Client: The target is an antibiotic biosynthesis monooxygenase from Actinomycetota.

Target sequence: MQAAGVTDDSARVVTVFRSRLREDAGANGYYELTAKLDARARAMPGFVDAKTFTAADGERVTVVTFDNAEHQRAWGQDPEHREAQRRGREEFYSEYSISVCEERHRGVFRRG

Starting binder sequence: RSFREILRRDIEDIERLIRKIEERARQGGSEEEARTNAMAMPILRAKLRDARRNLRRVERELRQQ

Co-folded model of the target and the binder:
Amino acid sequence: MQAAGVTDDSARVVTVFRSRLREDAGANGYYELTAKLDARARAMPGFVDAKTFTAADGERVTVVTFDNAEHQRAWGQDPEHREAQRRGREEFYSEYSISVCEERHRGVFRRG
Amino acid sequence: RSFREILRRDIEDIERLIRKIEERARQGGSEEEARTNAMAMPILRAKLRDARRNLRRVERELRQQ
């Protein structure tokens, strides 16, 4: 049985952020702010990886991985990150969704 | 709005931002601004490379239709 009281959650935490941009997002500073925020996330304790994908229909997906829940929470509570989220609702996004997930399994393949 | 148009707009916006950052660096901005921009620049260049690669692929596929 796991020790009581402290969830020593060693599972990596994966955040999936799906969004669509407003027509004026670029003019409102979207690329500058998201690049700065990306750089900040990479400097946080426990950062593993982050990547943004753009789908053919314009949807964007950002996947951010932290090595545990404590470190992911620190990123979620980061003041500059929270301010960017507030600004995004007003100036960057026409819609978005966010899912914060514990990683249950991880496999890797690379052709040599 | 086509995927090609989305990619071209992204590329244009990122290129404009990179030029602004480089111009400010030549003008000698504050130390904090310089450090922040230095941290962001590799990320912008990576995003630019990815967008350009995707655009080349899309344009190749269009030529094959």

Consultant: Every structure and binding outcome here is a prediction, with no laboratory measurement behind it.

Client: What does the binder mutation D10T do?

Consultant: Asp10, in the first helix, rests against the target's Tyr31, hydrogen bonds to it, and forms a salt bridge with target Arg60. Predicted affinity is lower for the mutant, so the starting design stays. Threonine keeps both interactions with Tyr31 but has no charge to pair with Arg60, which probably accounts for the loss.

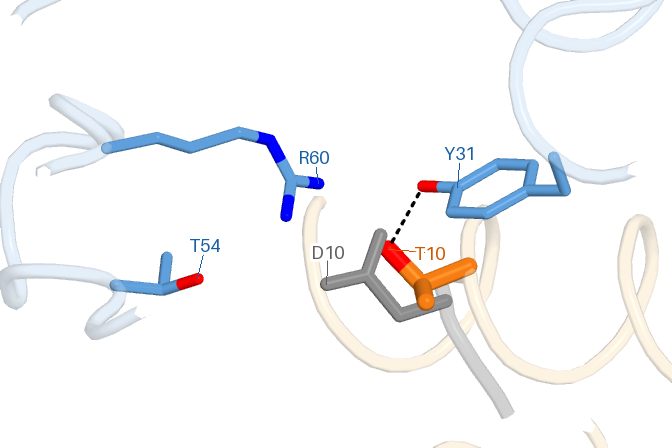
D10T with target Tyr31, Thr54 and Arg60, showing the old side chain in gray, the new one in orange and target residues in blue. In every panel, a dashed line is a polar contact in that particular model; the text counts only contacts that most of the models share.

Client: What about I21L?

Consultant: Ile21, further along the first helix, makes no lasting contact with the target. The mutation is computed to be favorable and is carried forward. Leu21 brushes target Glu32, and the binder's Asn37 gains a hydrogen bond to target Lys36. Leucine branches farther from the backbone and suits helices better, so it may help both binder helices settle into place.

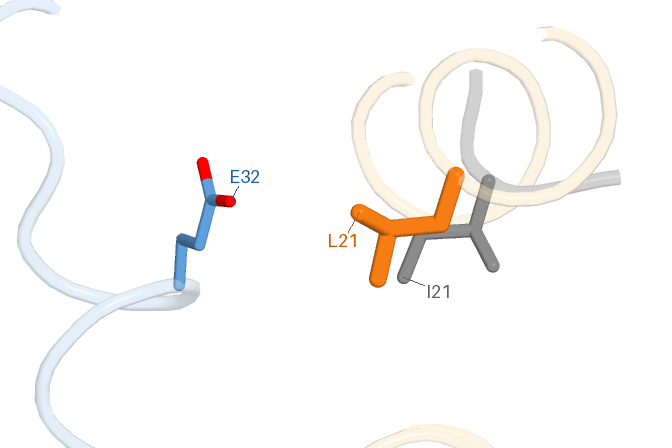
I21L beside target Glu32.

Client: How does N37D fare on that background?

Consultant: Asn37, in the second helix, supplies that hydrogen bond to target Lys36. Predicted affinity is about the same as for the best design so far, and asparagine stays. Aspartate forms a salt bridge with Lys36 but also lies near the target's negative Glu32, so attraction and repulsion may cancel.

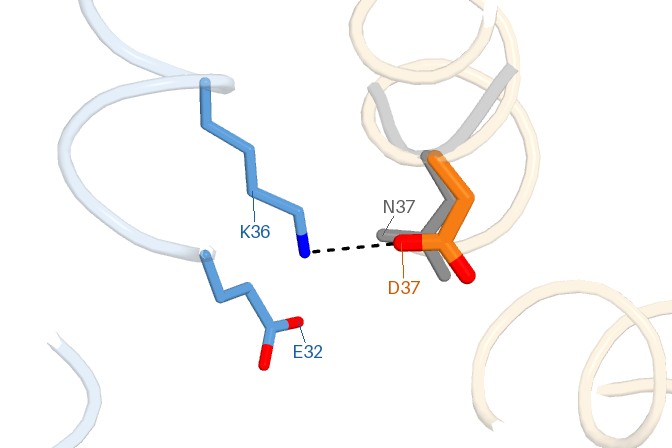
N37D with target Glu32 and Lys36.

Client: And M39A?

Consultant: The binder's Met39, in the second helix, only grazes target Ala39 and Ala43. This mutant has higher predicted affinity and becomes the best design so far. The new alanine keeps a light touch on target Ala39. No added contact explains the gain, though a small, helix-favoring residue may cost less than a flexible chain that buries little surface.

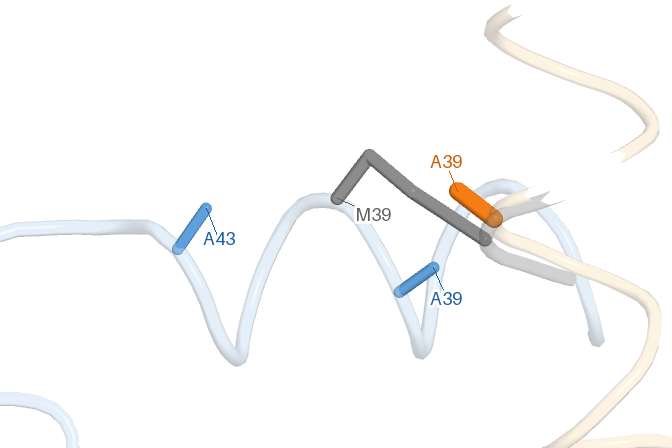
M39A near target Ala39 and Ala43.

Client: What happens with L21G?

Consultant: Leu21 is in light contact with target Glu32. Replacing it is computed to be strongly unfavorable, so leucine remains. Gly21 has no steady contact, and the binder also loses Arg24's salt bridge to target Glu32 and Asn37's hydrogen bond to target Lys36. Arg24 no longer sits near the like charge of Lys36, but that seems little compensation. Glycine probably loosens the helix and unsettles the whole patch.

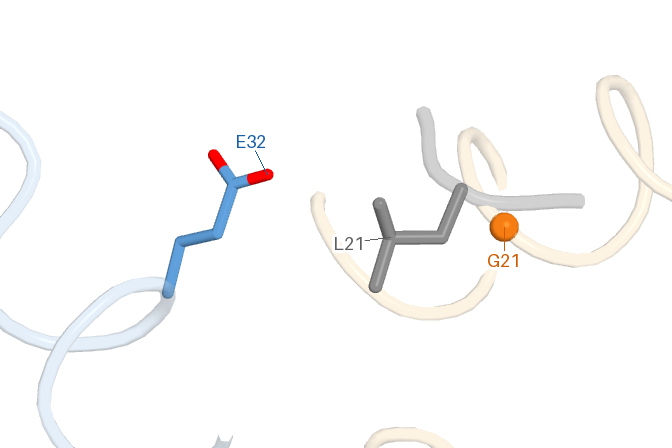
L21G beside target Glu32.

Client: How about I6K?

Consultant: Ile6, early in the first helix, lightly meets target Thr54, Ala56, Asp57, Gly58 and Arg60. Predicted affinity is far lower with lysine, and the mutation is dropped. Lys6 holds none of those contacts. A charged side chain is likely costly in this partly sheltered spot, which suggests that even faint contacts can mark an important position.

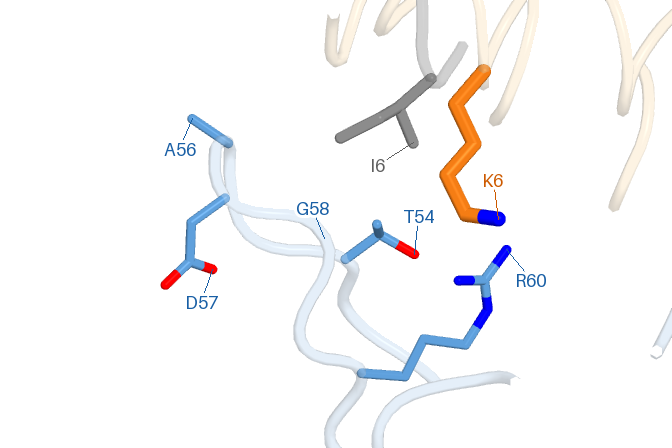
I6K with target Thr54, Ala56, Asp57, Gly58 and Arg60.

Client: What does L17T do?

Consultant: Leu17, in the first helix, lies against target Tyr31 and Glu32. Threonine is computed to be favorable, and it joins I21L and M39A in the best design so far. Thr17 keeps both partners, while binder Leu21 now presses against Glu32 and binder Leu44 reaches Tyr31. The smaller side chain may let its neighbors close in on the target helix.

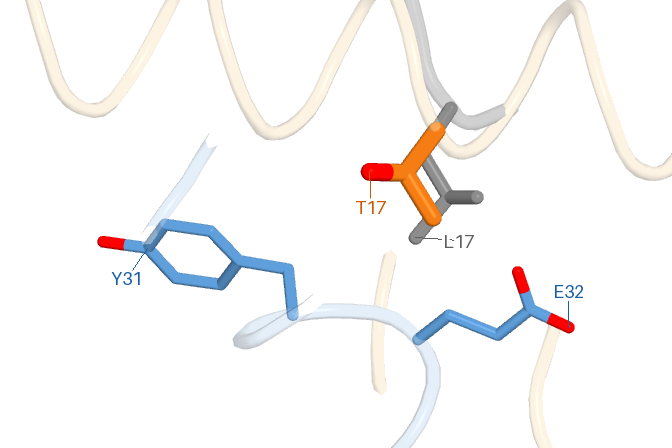
L17T with target Tyr31 and Glu32.

Client: What is the effect of K47L?

Consultant: Lys47, in the second helix, just reaches target Thr52. Predicted affinity hardly moves, so lysine is kept. Leu47 leans on target Tyr31, but binder Asp10 stops packing against that residue. One contact seems to be traded for another.

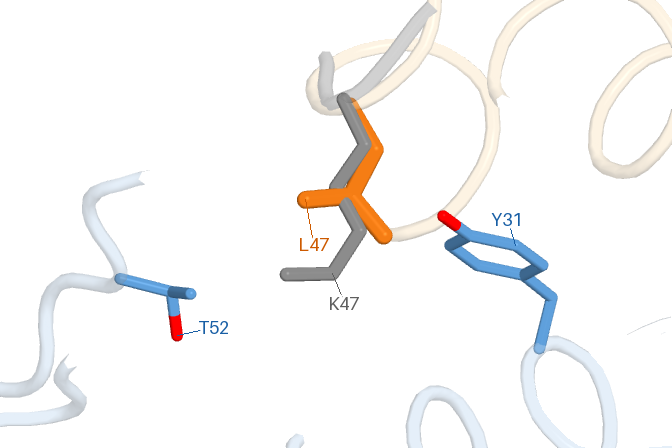
K47L with target Tyr31 and Thr52.

Client: And R1M?

Consultant: Arg1, in the loop at the binder's beginning, forms a salt bridge with target Glu23. The mutation is computed to be neutral and is not adopted. Met1 finds no steady partner, and binder Arg9 loses its hydrogen bond to the Glu23 backbone. These interactions may be worth little because water competes for them.

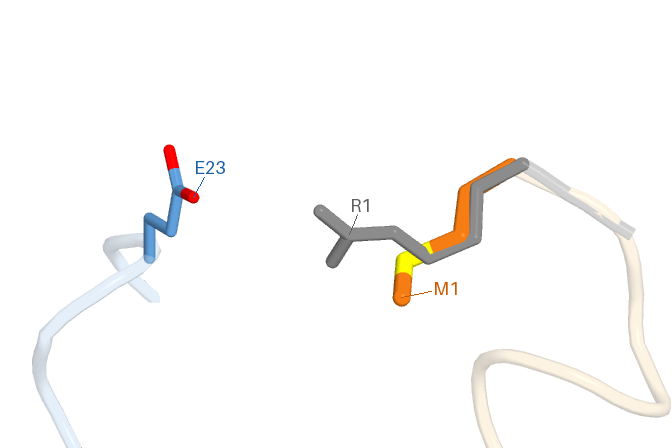
R1M near target Glu23.

Client: How does R16K compare?

Consultant: Arg16, in the first helix, skims target Gly26 and Ala27. The mutant matches the best design so far in predicted affinity, and arginine stays. Lysine keeps the charge but loses those glancing contacts, which apparently contribute little.

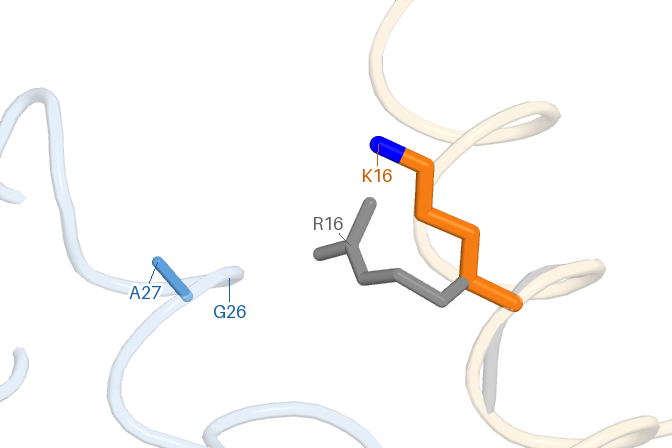
R16K near target Gly26 and Ala27.

Client: What about T36A?

Consultant: Thr36, in the second helix, has only slight contact with target Lys36 in this design. There is no real change in predicted affinity, so threonine is retained. Alanine touches Lys36 just as lightly, suggesting that threonine's hydroxyl and extra bulk are dispensable.

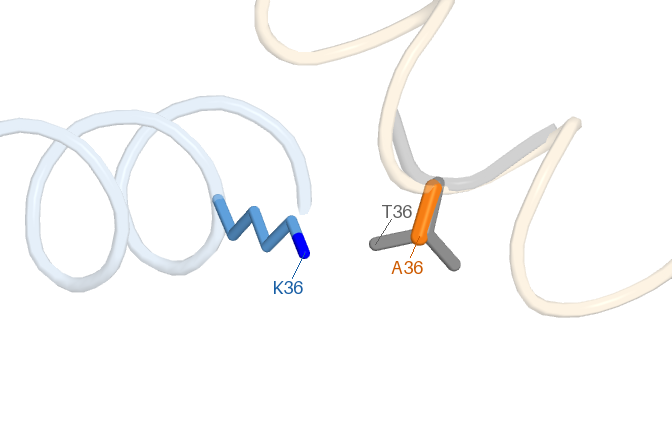
T36A beside target Lys36.

Client: What happens with R1Y?

Consultant: This again replaces the arginine that pairs with target Glu23. Predicted affinity stays level, and the mutant is set aside. Tyr1 hydrogen bonds to Glu23, but methionine fares similarly without any such bond, so the position probably just matters little.

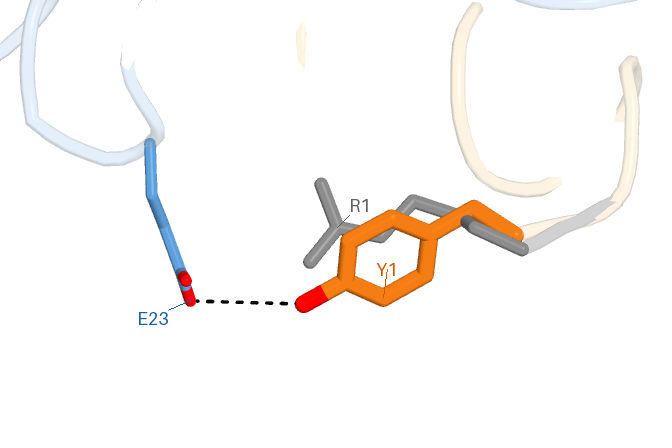
R1Y near target Glu23.

Client: And R9K?

Consultant: Arg9, in the first helix, lies along target Glu23, forming a salt bridge with its side chain and a hydrogen bond with its backbone. The swap is computed to make little difference, so Arg9 remains. Lysine keeps only the backbone bond, another hint that charge pairing with this target loop adds little.

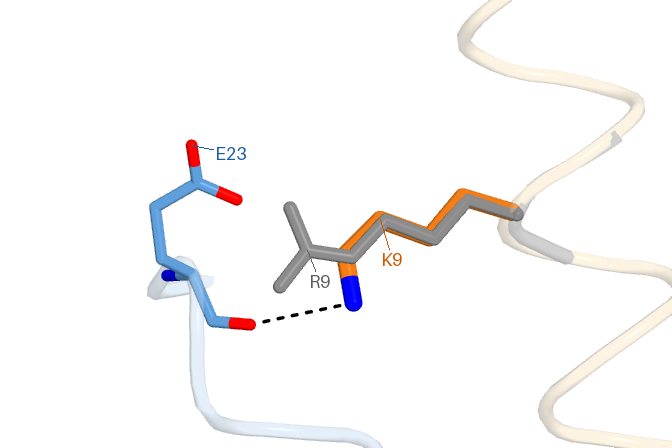
R9K beside target Glu23.

Client: What does R24Q do?

Consultant: Arg24, late in the first helix, forms a salt bridge with target Glu32 while sitting close to the target's positive Lys36. Predicted affinity is essentially unchanged, and the best design so far stands. Glutamine makes no lasting contact, so an attraction and a repulsion disappear together and plausibly offset each other.

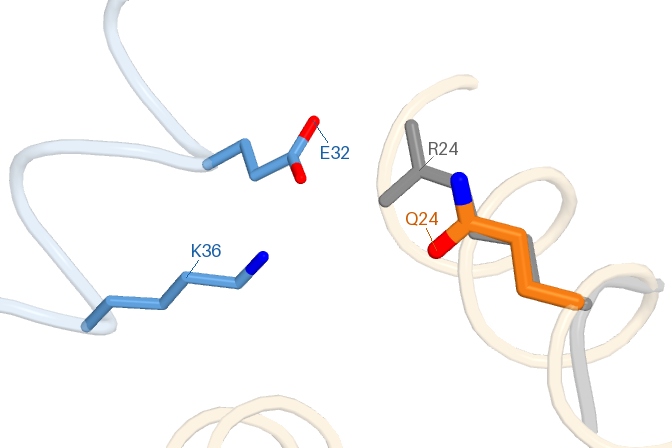
R24Q with target Glu32 and Lys36.

Client: How does I43K fare?

Consultant: Ile43, in the second helix, nestles against target Ala35, Asp38 and Ala39. Lysine is computed to be neither favorable nor unfavorable, so isoleucine stays. Lys43 still rests on Ala35 and Asp38 and adds a salt bridge to the latter, but it leaves Ala39 and approaches the target's positive Arg42. The gains and costs likely balance.

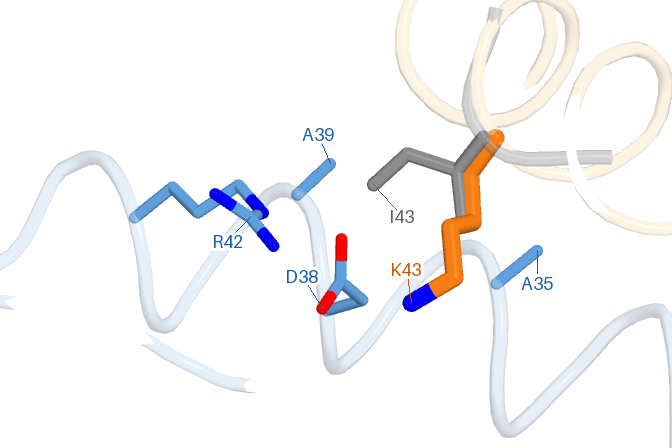
I43K with target Ala35, Asp38, Ala39 and Arg42.

Client: What about R1Q?

Consultant: Arg1 still has its salt bridge to target Glu23. With glutamine, predicted affinity is much the same, and the mutation is not kept. Gln1 has no stable contact. Together with methionine and tyrosine, it points to a tolerant chain end.

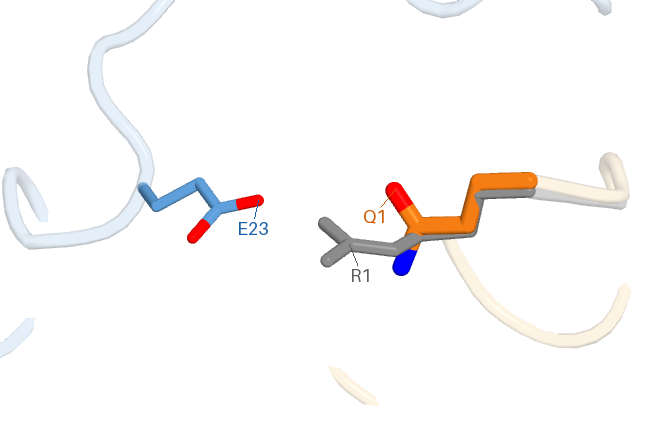
R1Q near target Glu23.

Client: And K20R?

Consultant: Lys20, in the first helix, makes faint contact with target Glu32. The computed effect is neutral, so lysine remains. Arginine forms a salt bridge with Glu32, but that glutamate already pairs with binder Arg24, and another positive partner may have little to add.

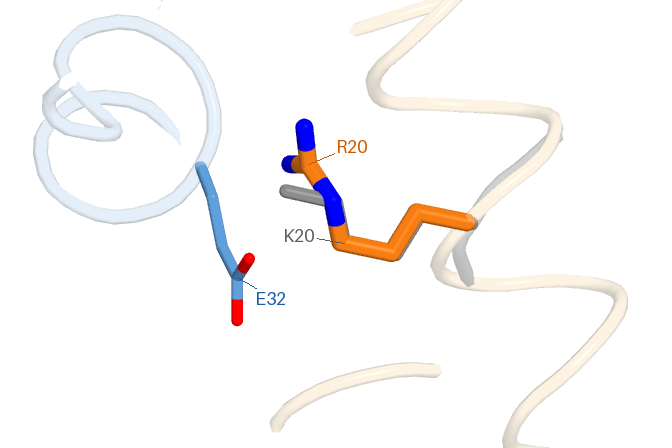
K20R beside target Glu32.

Client: Which design ranks highest overall?

Consultant: The one combining L17T, I21L and M39A. Its predicted affinity is far higher than the starting design's, and its interface is modelled with confidence.

Its sequence is: RSFREILRRDIEDIERTIRKLEERARQGGSEEEARTNAAAMPILRAKLRDARRNLRRVERELRQQ

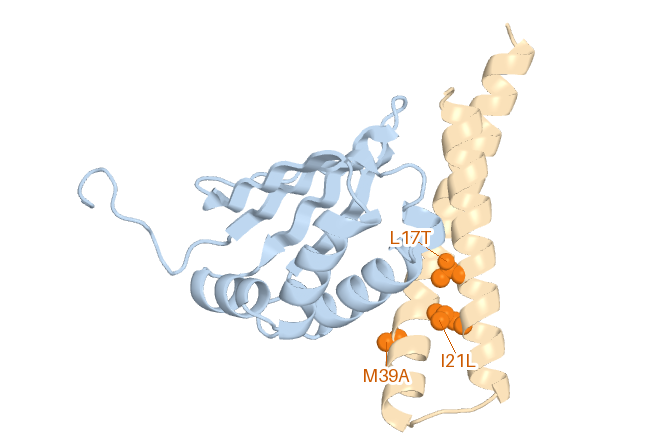
The whole final complex, with the target in pale blue, the binder in pale orange and the side chains that differ from the start as orange spheres.

Client: So what does this target want from a binder?

Consultant: The predictions favor two helices fitted closely against the target helix that runs through Tyr31 to Ala39. Binder Asp10, Asp13, Ile14, Thr17 and Leu44 surround target Tyr31, while binder Ala40, Ile43 and Leu44 cover target Ala35. Several of these are never varied, so their roles rest on modelled contacts alone.

On the binder, position 10 does better with an acidic side chain that reaches target Arg60, and position 6 with nonpolar isoleucine. Leucine is preferred at 21, against target Glu32. Smaller residues are favored at 17 and 39, namely threonine and alanine.

The predictions argue most strongly against lysine at 6 and glycine at 21, and also against giving up the charge at 10. They are largely indifferent to the substitutions at 1, 9, 16, 20, 24, 36, 37, 43 and 47. Extra salt bridges bring no predicted gain, perhaps partly because opposite charges sit close together on this target, Glu32 by Lys36 and Asp38 by Arg42, so a side chain drawn to one can be repelled by the other.